Q: The target is a GGDEF domain-containing protein from Myxococcia.

Target sequence: MIDSKPDSVADSDPRRLRALLLRANELAAEHRLHSVVVGMSGFPGDRLFPEFVDYVGSALRIDDAIFRMTRERAVLLLTDVDLDSARAVMERVRGDFCDRFPTARDPAIGLGYFEVDPEFGEVALKQVLPGIFEASAQAH

Starting minibinder sequence: MSKKEKEELRKRAYELLKEVYPEEAEALKNFSNKELEELIKYAKELFKKFGLDFENVDDFEVILKLFFLLPDDAHEILKKVKKSN

Co-folded model of the target and the binder:
């Protein structure tokens, strides 16, 4: 079945994003683990961007989550990764996406990163969201 | 949005919010159509400051994201709308 659709059918539920950031803060405070929030941006009316977000969801595991903020903005939360690892994952996924969609030879998909670092204390969504999309708006 | 669409939006928002944010749900239930439009306008303005353009986002989703991602700001916006009306 399309019943193989991941549990992320509710991937636009803002309560899940809030809960995952709380989880990232707990992991940082109690276990000194790093997490990374990835902001994904497409240009207005970008028809490839929704396909990229779907592809990312299919390529990542159950503990990762994607939240669609707008048609052209999505958020990915990666737990137990540092910034370098998050960048490497996203570059691999982008490359795989380009291979799968040959007409996407130079996708204008912006990626911004915010690391939840155990050394810098608890972070709130209000601090994270602006930073990950400003960088994404400058895609490439 | 039409008058009927605003009534349906208010009903949907009330039903989702009443279990988690009962005071806010009651306030929203009693909003006029003008107050509802102002709430949505202020929410979109706030998210735009975060680099999120909600111009083409369904108004119900705007309300959900406001209350569940930014609950303190949601509370302040509710107070602002009622104070100016």
């Amino acid at each position: 079945m399309i019943d193989s659709k991941p549990d992320s059918v509710a991937d636009s539920d803002p309560r899940r994003l809030r809960a995952l950031l709380l989880r990232a803060n707990e992991l940082a405070a109690e276990h000194r683990l790093h997490s990374v929030v990835v902001g994904m941006s497409g240009f207005p009316g970008d028809r490839l961007f929704p396909e990229f977000v779907d592809y990312v969801g299919s390529a990542l595991r159950i503990d990762d989550a994607i939240f669609r903020m707008t048609r052209e903005r999505a958020v990915l939360l990666l737990t137990d990764v540092d910034l370098d690892s998050a960048r490497a994952v996203m570059e691999r996924v982008r490359g795989d996406f380009c291979d799968r969609f040959p007409t996407a030879r130079d996708p204008a998909i912006g990626l911004g990163y915010f690391e939840v670092d155990p050394e810098f204390g608890e972070v709130a969504l209000k601090q994270v969201l602006p930073g990950i999309f400003e960088a994404s708006a400058q895609a490439h | 949005m039409s008058k009927k669409e605003k009534e349906e939006l208010r009903k949907r928002a009330y039903e989702l919010l009443k279990e988690v944010y009962p005071e806010e749900a009651e306030a929203l239930k009693n909003f006029s159509n003008k107050e509802l439009e102002e709430l949505i306008k202020y929410a979109k303005e706030l998210f735009k400051k975060f680099g999120l353009d909600f111009e083409n986002v369904d108004d119900f989703e705007v309300i959900l994201k406001l209350f569940f991602l930014l609950p303190d700001d949601a509370h302040e916006i509710l107070k602002k709308v009622k104070k100016s009306n």

A: All structures and outcomes here are model-based predictions, untested by experiment.

Q: Round 1 is P71K, in binder helix 5, where the proline only grazes target R18. In which direction does P71K push binding?

A: Nowhere; predicted binding stays about where it was. The lysine finds no lasting partner, and binder F68 loses its backbone hydrogen bond to target R18. Neither that bond nor the proline seems to contribute much. The starting design remains the running best.

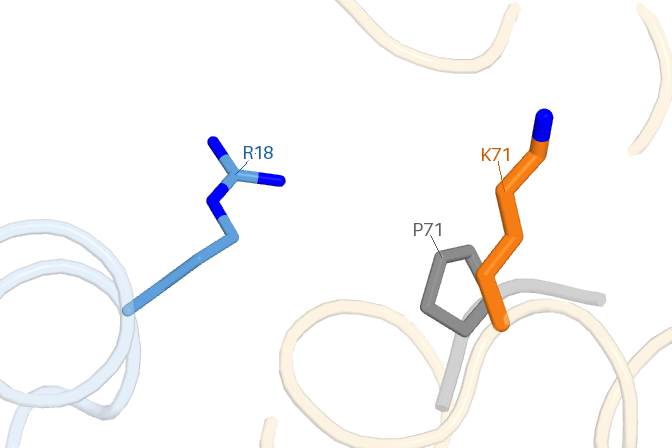
P71K near target R18, with the old side chain in gray, the new one in orange and target residues in blue. Here and below, any dashes link polar atoms that lie close in one sampled model; some don't hold up in repeat predictions, and the text doesn't count them.

Q: Round 2 is E61F, in binder helix 4, where the glutamate has no stable contact with the target. True or false: relative to the running best, E61F would favor binding.

A: True, by prediction. The phenylalanine rests against target D11 and the binder shifts its position, although binder F68 loses its backbone hydrogen bond to target R18. The ring probably offers a packing surface that glutamate lacks. E61F is carried forward.

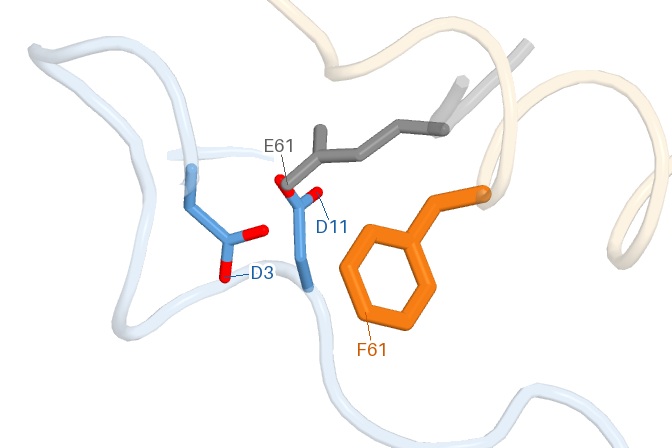
E61F, with target D3 and D11.

Q: Round 3 is L16E, in binder helix 1, where the leucine just brushes target R15. Would the binder bind better or worse after L16E?

A: Worse, the prediction says. The glutamate makes no lasting contact and the binder shifts, separating its L64 from target P14 and its L69 from target M69. That lost packing may explain the decline. The substitution is set aside.

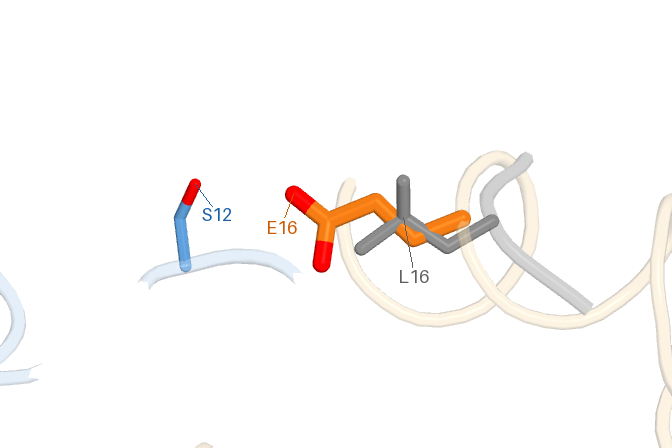
L16E, with target S12 and the old binder overlaid on the new pose.

Q: Round 4 is K65S, in binder helix 4, where the lysine lies against target P14 and M69. What happens to binding if we go with K65S?

A: It is predicted to improve. Serine keeps only the contact with P14, but binder F61 now settles against target S12, P14 and F67. Removing the long lysine plausibly makes room for that ring, one helical turn away. K65S joins E61F in the running best.

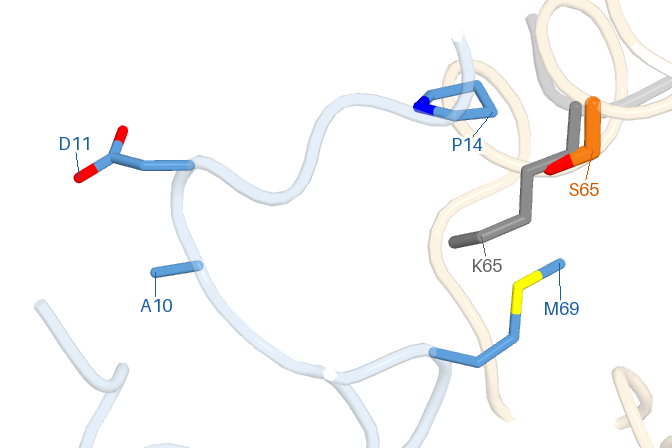
K65S, with target A10, D11, P14 and M69.

Q: Round 5 is L70F, in a binder loop, where the leucine leans on target K126. In which direction does L70F push binding?

A: Sharply downward, in the prediction. The phenylalanine still touches K126 and also reaches target L129, so the contacts do not explain the drop. The ring may simply be the wrong size or shape for this spot. The binder keeps L70.

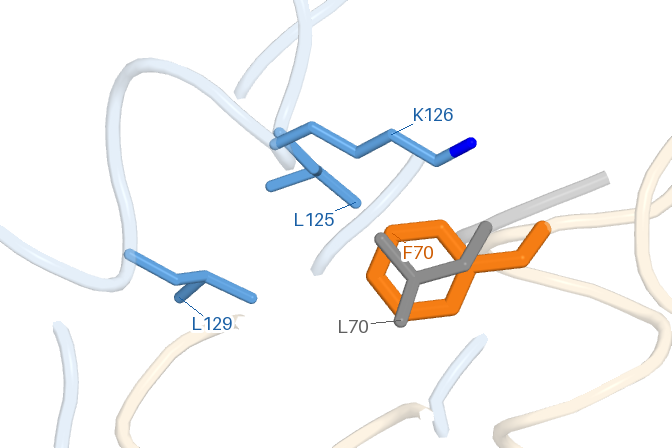
L70F, with target L125, K126 and L129.

Q: Round 6 returns to L16E, now in the binder carrying both E61F and K65S. The leucine again makes only glancing contact with target R15. True or false: relative to the running best, L16E would favor binding.

A: True, as modelled. This time the glutamate forms a salt bridge with R15. The background differs from round 3 only by K65S, which suggests that the altered packing of helix 4 positions the binder so the opposite charges can meet. The same substitution can thus fare differently in different backgrounds. L16E is carried forward.

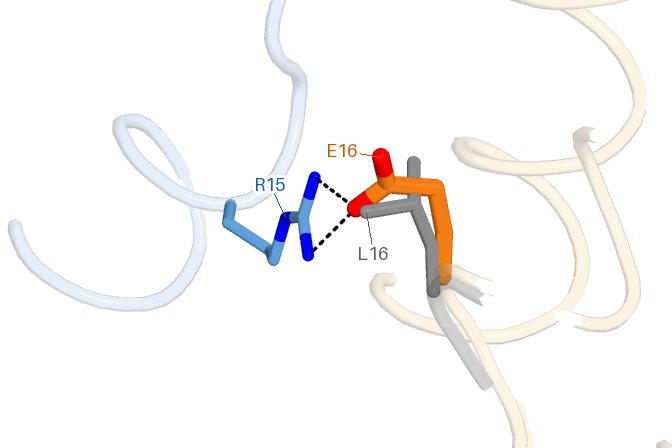
L16E, with target R15.

Q: Round 7 is V20E, in binder helix 1, where the valine has no consistent partner on the target. Would the binder bind better or worse after V20E?

A: Better, according to the prediction. The glutamate forms a salt bridge with target R18, probably because it has both the reach and the charge that valine lacks. Acidic side chains on successive turns of helix 1 now face target R15 and R18. V20E enters the running best.

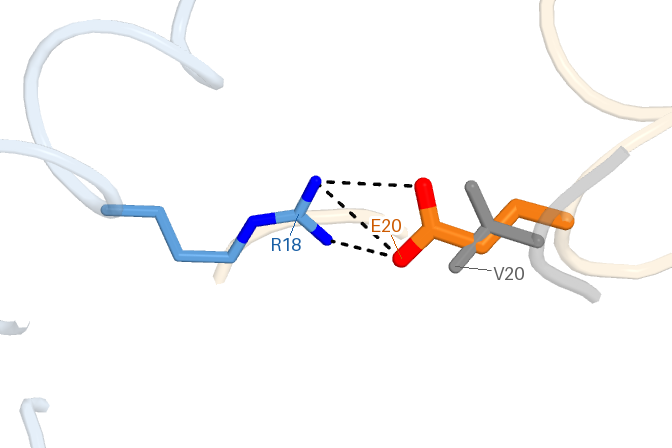
V20E, with target R18.

Q: Round 8 is F68E, in binder helix 4, where the ring lies against target R15. What happens to binding if we go with F68E?

A: Predicted binding gets weaker. The glutamate still touches R15 and even adds a salt bridge with target R18. That arginine already pairs with binder E20, so another acid may add too little to repay the loss of the aromatic surface. The binder keeps F68.

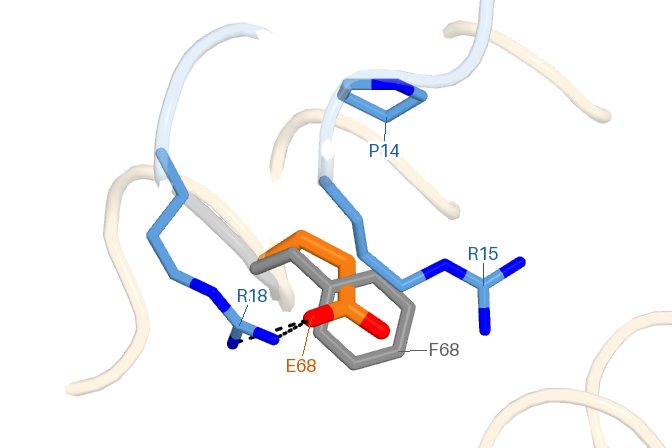
F68E, with target P14, R15 and R18.

Q: Round 9 is F54H, in a binder loop, where the phenylalanine sits against target M69 and T70. In which direction does F54H push binding?

A: Downward, as computed. Histidine holds neither contact, and binder F61 loses touch with target F67. The smaller, more polar ring seems a poorer match for this largely nonpolar patch, and may also give F61 less support. The substitution is dropped.

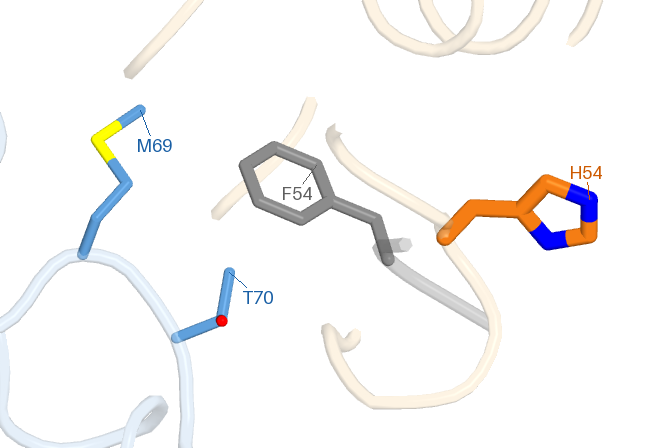
F54H, with target M69 and T70.

Q: Round 10 is F68G, which removes the binder side chain resting on target R15. True or false: relative to the running best, F68G would favor binding.

A: False; it is predicted to disfavor binding strongly. The glycine backbone and binder Y21 both gain hydrogen bonds to target R18, and binder E16 now packs against R15. These gains apparently cannot replace the ring, and glycine's flexibility may also loosen helix 4. The running best is unchanged.

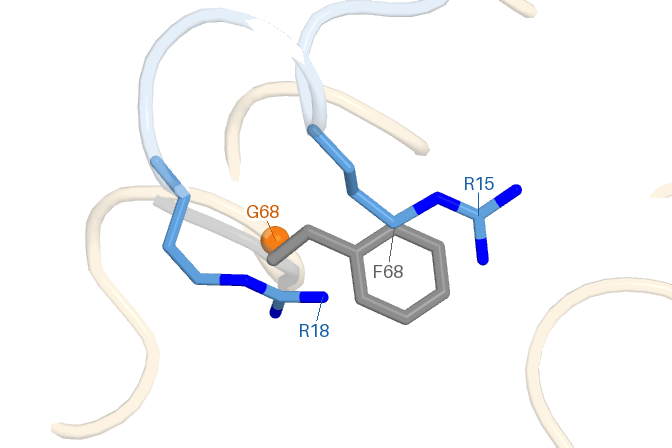
F68G, with target R15 and R18.

Q: Round 11 is S65N, at the binder serine that touches target P14. Would the binder bind better or worse after S65N?

A: Neither; binding is expected to be similar. Asparagine keeps the P14 contact, and binder F68 gains one there too. Meanwhile binder F54 parts from target M69, and binder F61 from target P14 and F67. The changes may roughly offset each other, and they caution against crediting the K65S gain wholly to F61's contacts. Serine stays.

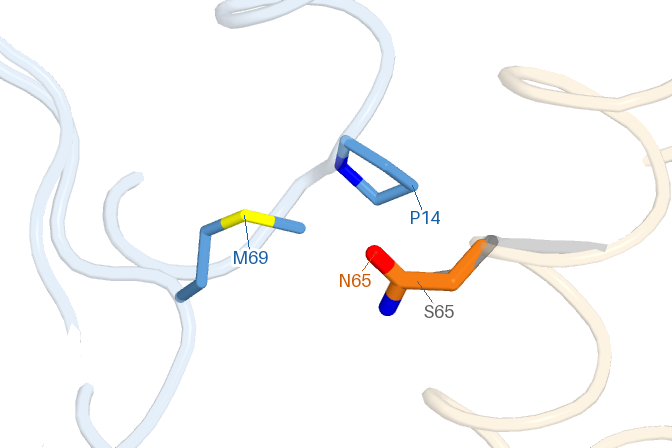
S65N, with target P14 and M69.

Q: Round 12 is S65A, at the same binder serine beside target P14. What happens to binding if we go with S65A?

A: Nothing really; predicted binding is roughly unchanged. Alanine touches P14 as serine does, so the hydroxyl appears dispensable. With serine, asparagine and alanine all comparable, what probably counts here is avoiding lysine's length or its positive charge. The running best keeps serine.

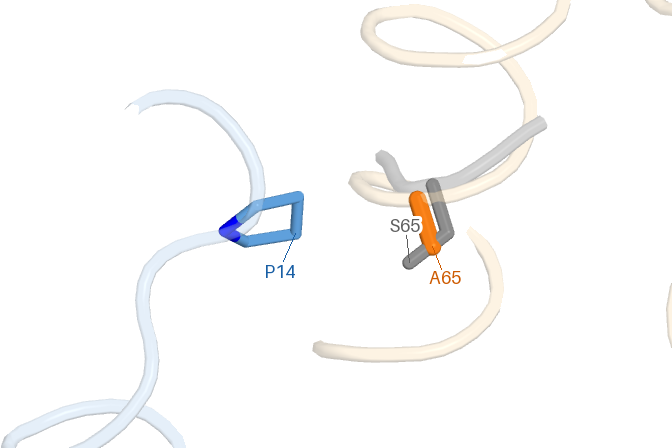
S65A, with target P14.

Q: Round 13 is F68N, putting a small amide in place of the binder ring that meets target R15. In which direction does F68N push binding?

A: Downward, by prediction. Asparagine contacts target R15 and R18 and hydrogen-bonds to R18, which also gains a hydrogen bond from binder Y21. The added polar contacts seem worth less than a broad ring lying along an arginine. The substitution is not kept.

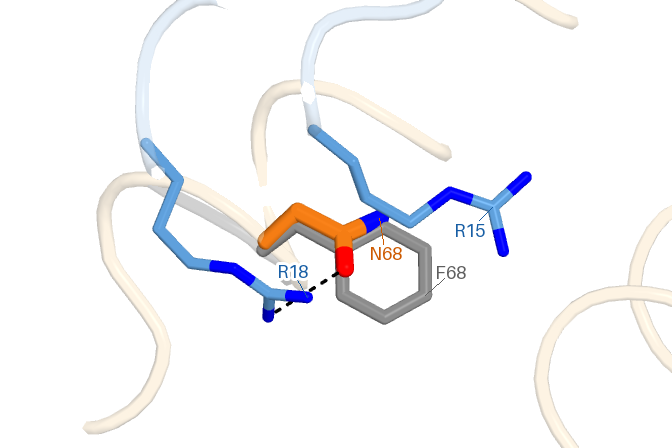
F68N, with target R15 and R18.

Q: Round 14 is L64V, in binder helix 4, where the leucine rests on target P14. True or false: relative to the running best, L64V would favor binding.

A: False; modelled binding is essentially unaffected. Valine still reaches P14, and binder F68 now touches it too, while binder F61 loses target F67. A smaller aliphatic side chain appears sufficient against this proline. The running best retains L64.

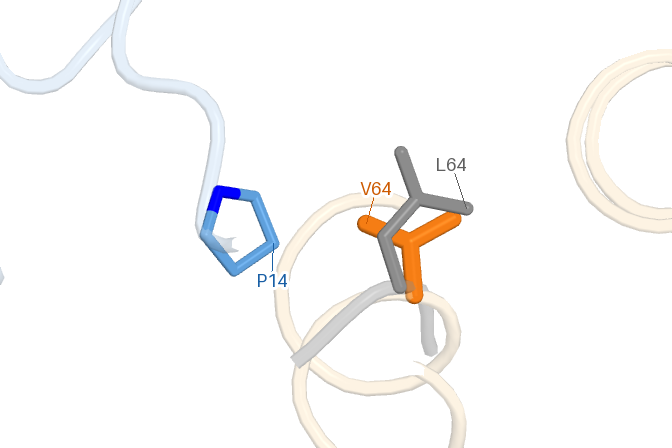
L64V, with target P14.

Q: Round 15 is F68Q, which puts a longer amide where the binder ring contacts target R15. Would the binder bind better or worse after F68Q?

A: Worse, going by the prediction. Glutamine lies against target P14 and R15 and hydrogen-bonds to target R18. Binder L69 picks up target M69, while binder F61 loses target F67. Even with more reach, a flexible polar side chain seems unable to stand in for the flat ring. The binder keeps F68.

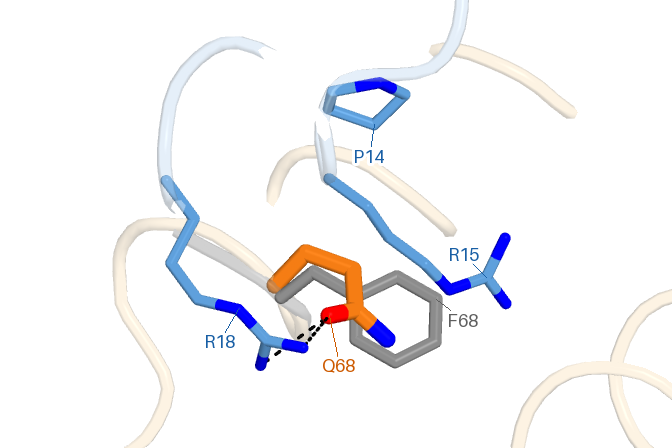
F68Q, with target P14, R15 and R18.

Q: Round 16 is L64F, at the binder leucine that sits on target P14. What happens to binding if we go with L64F?

A: It is predicted to weaken. Phenylalanine still touches P14, and binder L69 gains a contact with target M69, so the contacts offer no clear cause. Since valine is tolerated here, the ring may be too bulky to sit comfortably. Leucine stays.

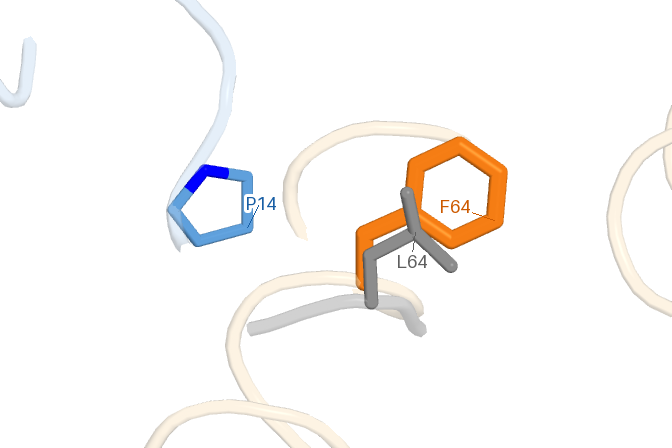
L64F, with target P14.

Q: Round 17 is D73L, in binder helix 5, where the aspartate forms a salt bridge with target K126. In which direction does D73L push binding?

A: Nowhere much; computed binding stays put. Leucine makes no stable contact with the target, but neighboring binder D72 takes over the salt bridge with K126, which probably cushions the loss. The running best keeps D73.

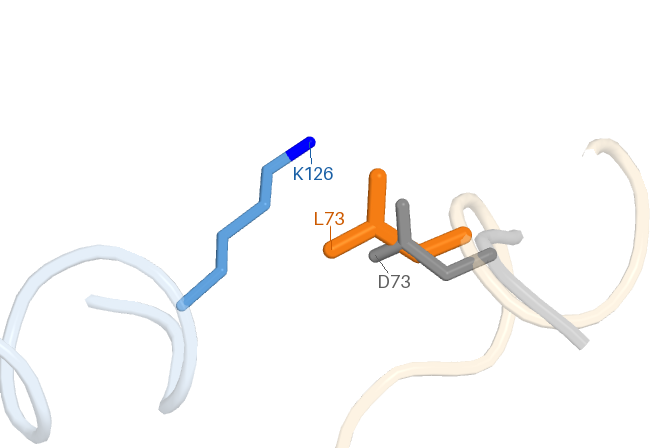
D73L, with target K126.

Q: Round 18 is E20K, at the binder glutamate in helix 1 that pairs with target R18. True or false: relative to the running best, E20K would favor binding.

A: False; it is expected to disfavor binding. The salt bridge disappears, and the lysine puts a positive charge close to R18. Together with the result for V20E, this suggests that the position rewards a negative charge rather than length alone. The binder keeps E20.

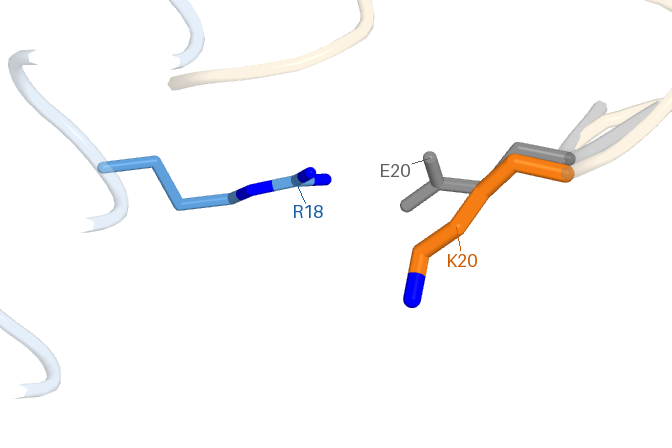
E20K, with target R18.

Q: Which design ranks best overall?

A: The running best since round 7, which carries L16E, V20E, E61F and K65S. It is predicted to bind far better than the starting design, and its interface is modelled with confidence.

Its sequence: MSKKEKEELRKRAYEELKEEYPEEAEALKNFSNKELEELIKYAKELFKKFGLDFENVDDFFVILSLFFLLPDDAHEILKKVKKSN

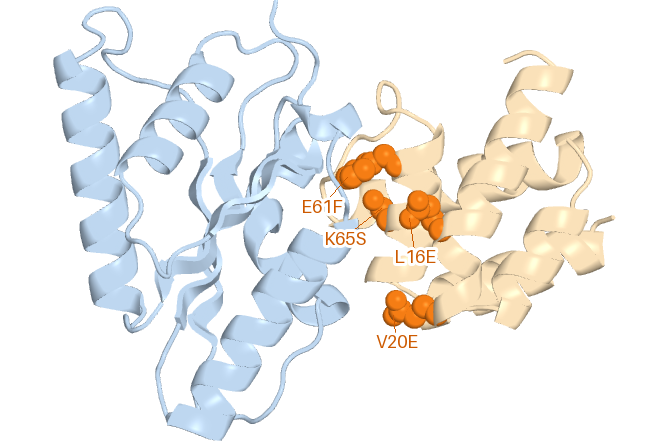
The whole final complex, with the target in pale blue, the binder in pale orange and the side chains that differ from the start as orange spheres.

Q: What does this target want from a binder?

A: The predictions favor nonpolar packing around target P14 and M69, flanked by acidic side chains. Binder helix 4 supplies much of the packing. Its F61 reaches target V9, S12, P14, F67 and M69, its F68 lies along target R15, and its L69 meets target P14, L17, R18 and L125. Between them, the favored choices are leucine or valine at binder position 64 and a compact, uncharged residue at 65.

In the binder's loops, the predictions prefer F54 against target M69 and T70, and L70 against target K126. Binder F50 also covers target K126, L129 and P130, and binder L52 covers target M69, R73 and F133, though neither is varied here, and nor is binder L69.

For charge, they favor glutamates at binder positions 16 and 20, facing target R15 and R18, with the gain at 16 appearing only once K65S is in place. Target K126 seems able to pair with either D72 or D73 of the binder.

They disfavor lysine at binder position 20 or 65, phenylalanine at 64 or 70, histidine at 54, and glutamate, asparagine, glutamine or especially glycine at 68. Each of those replacements at 68 gains a polar bond to target R18, yet each is predicted to bind more weakly than the design with the aromatic ring.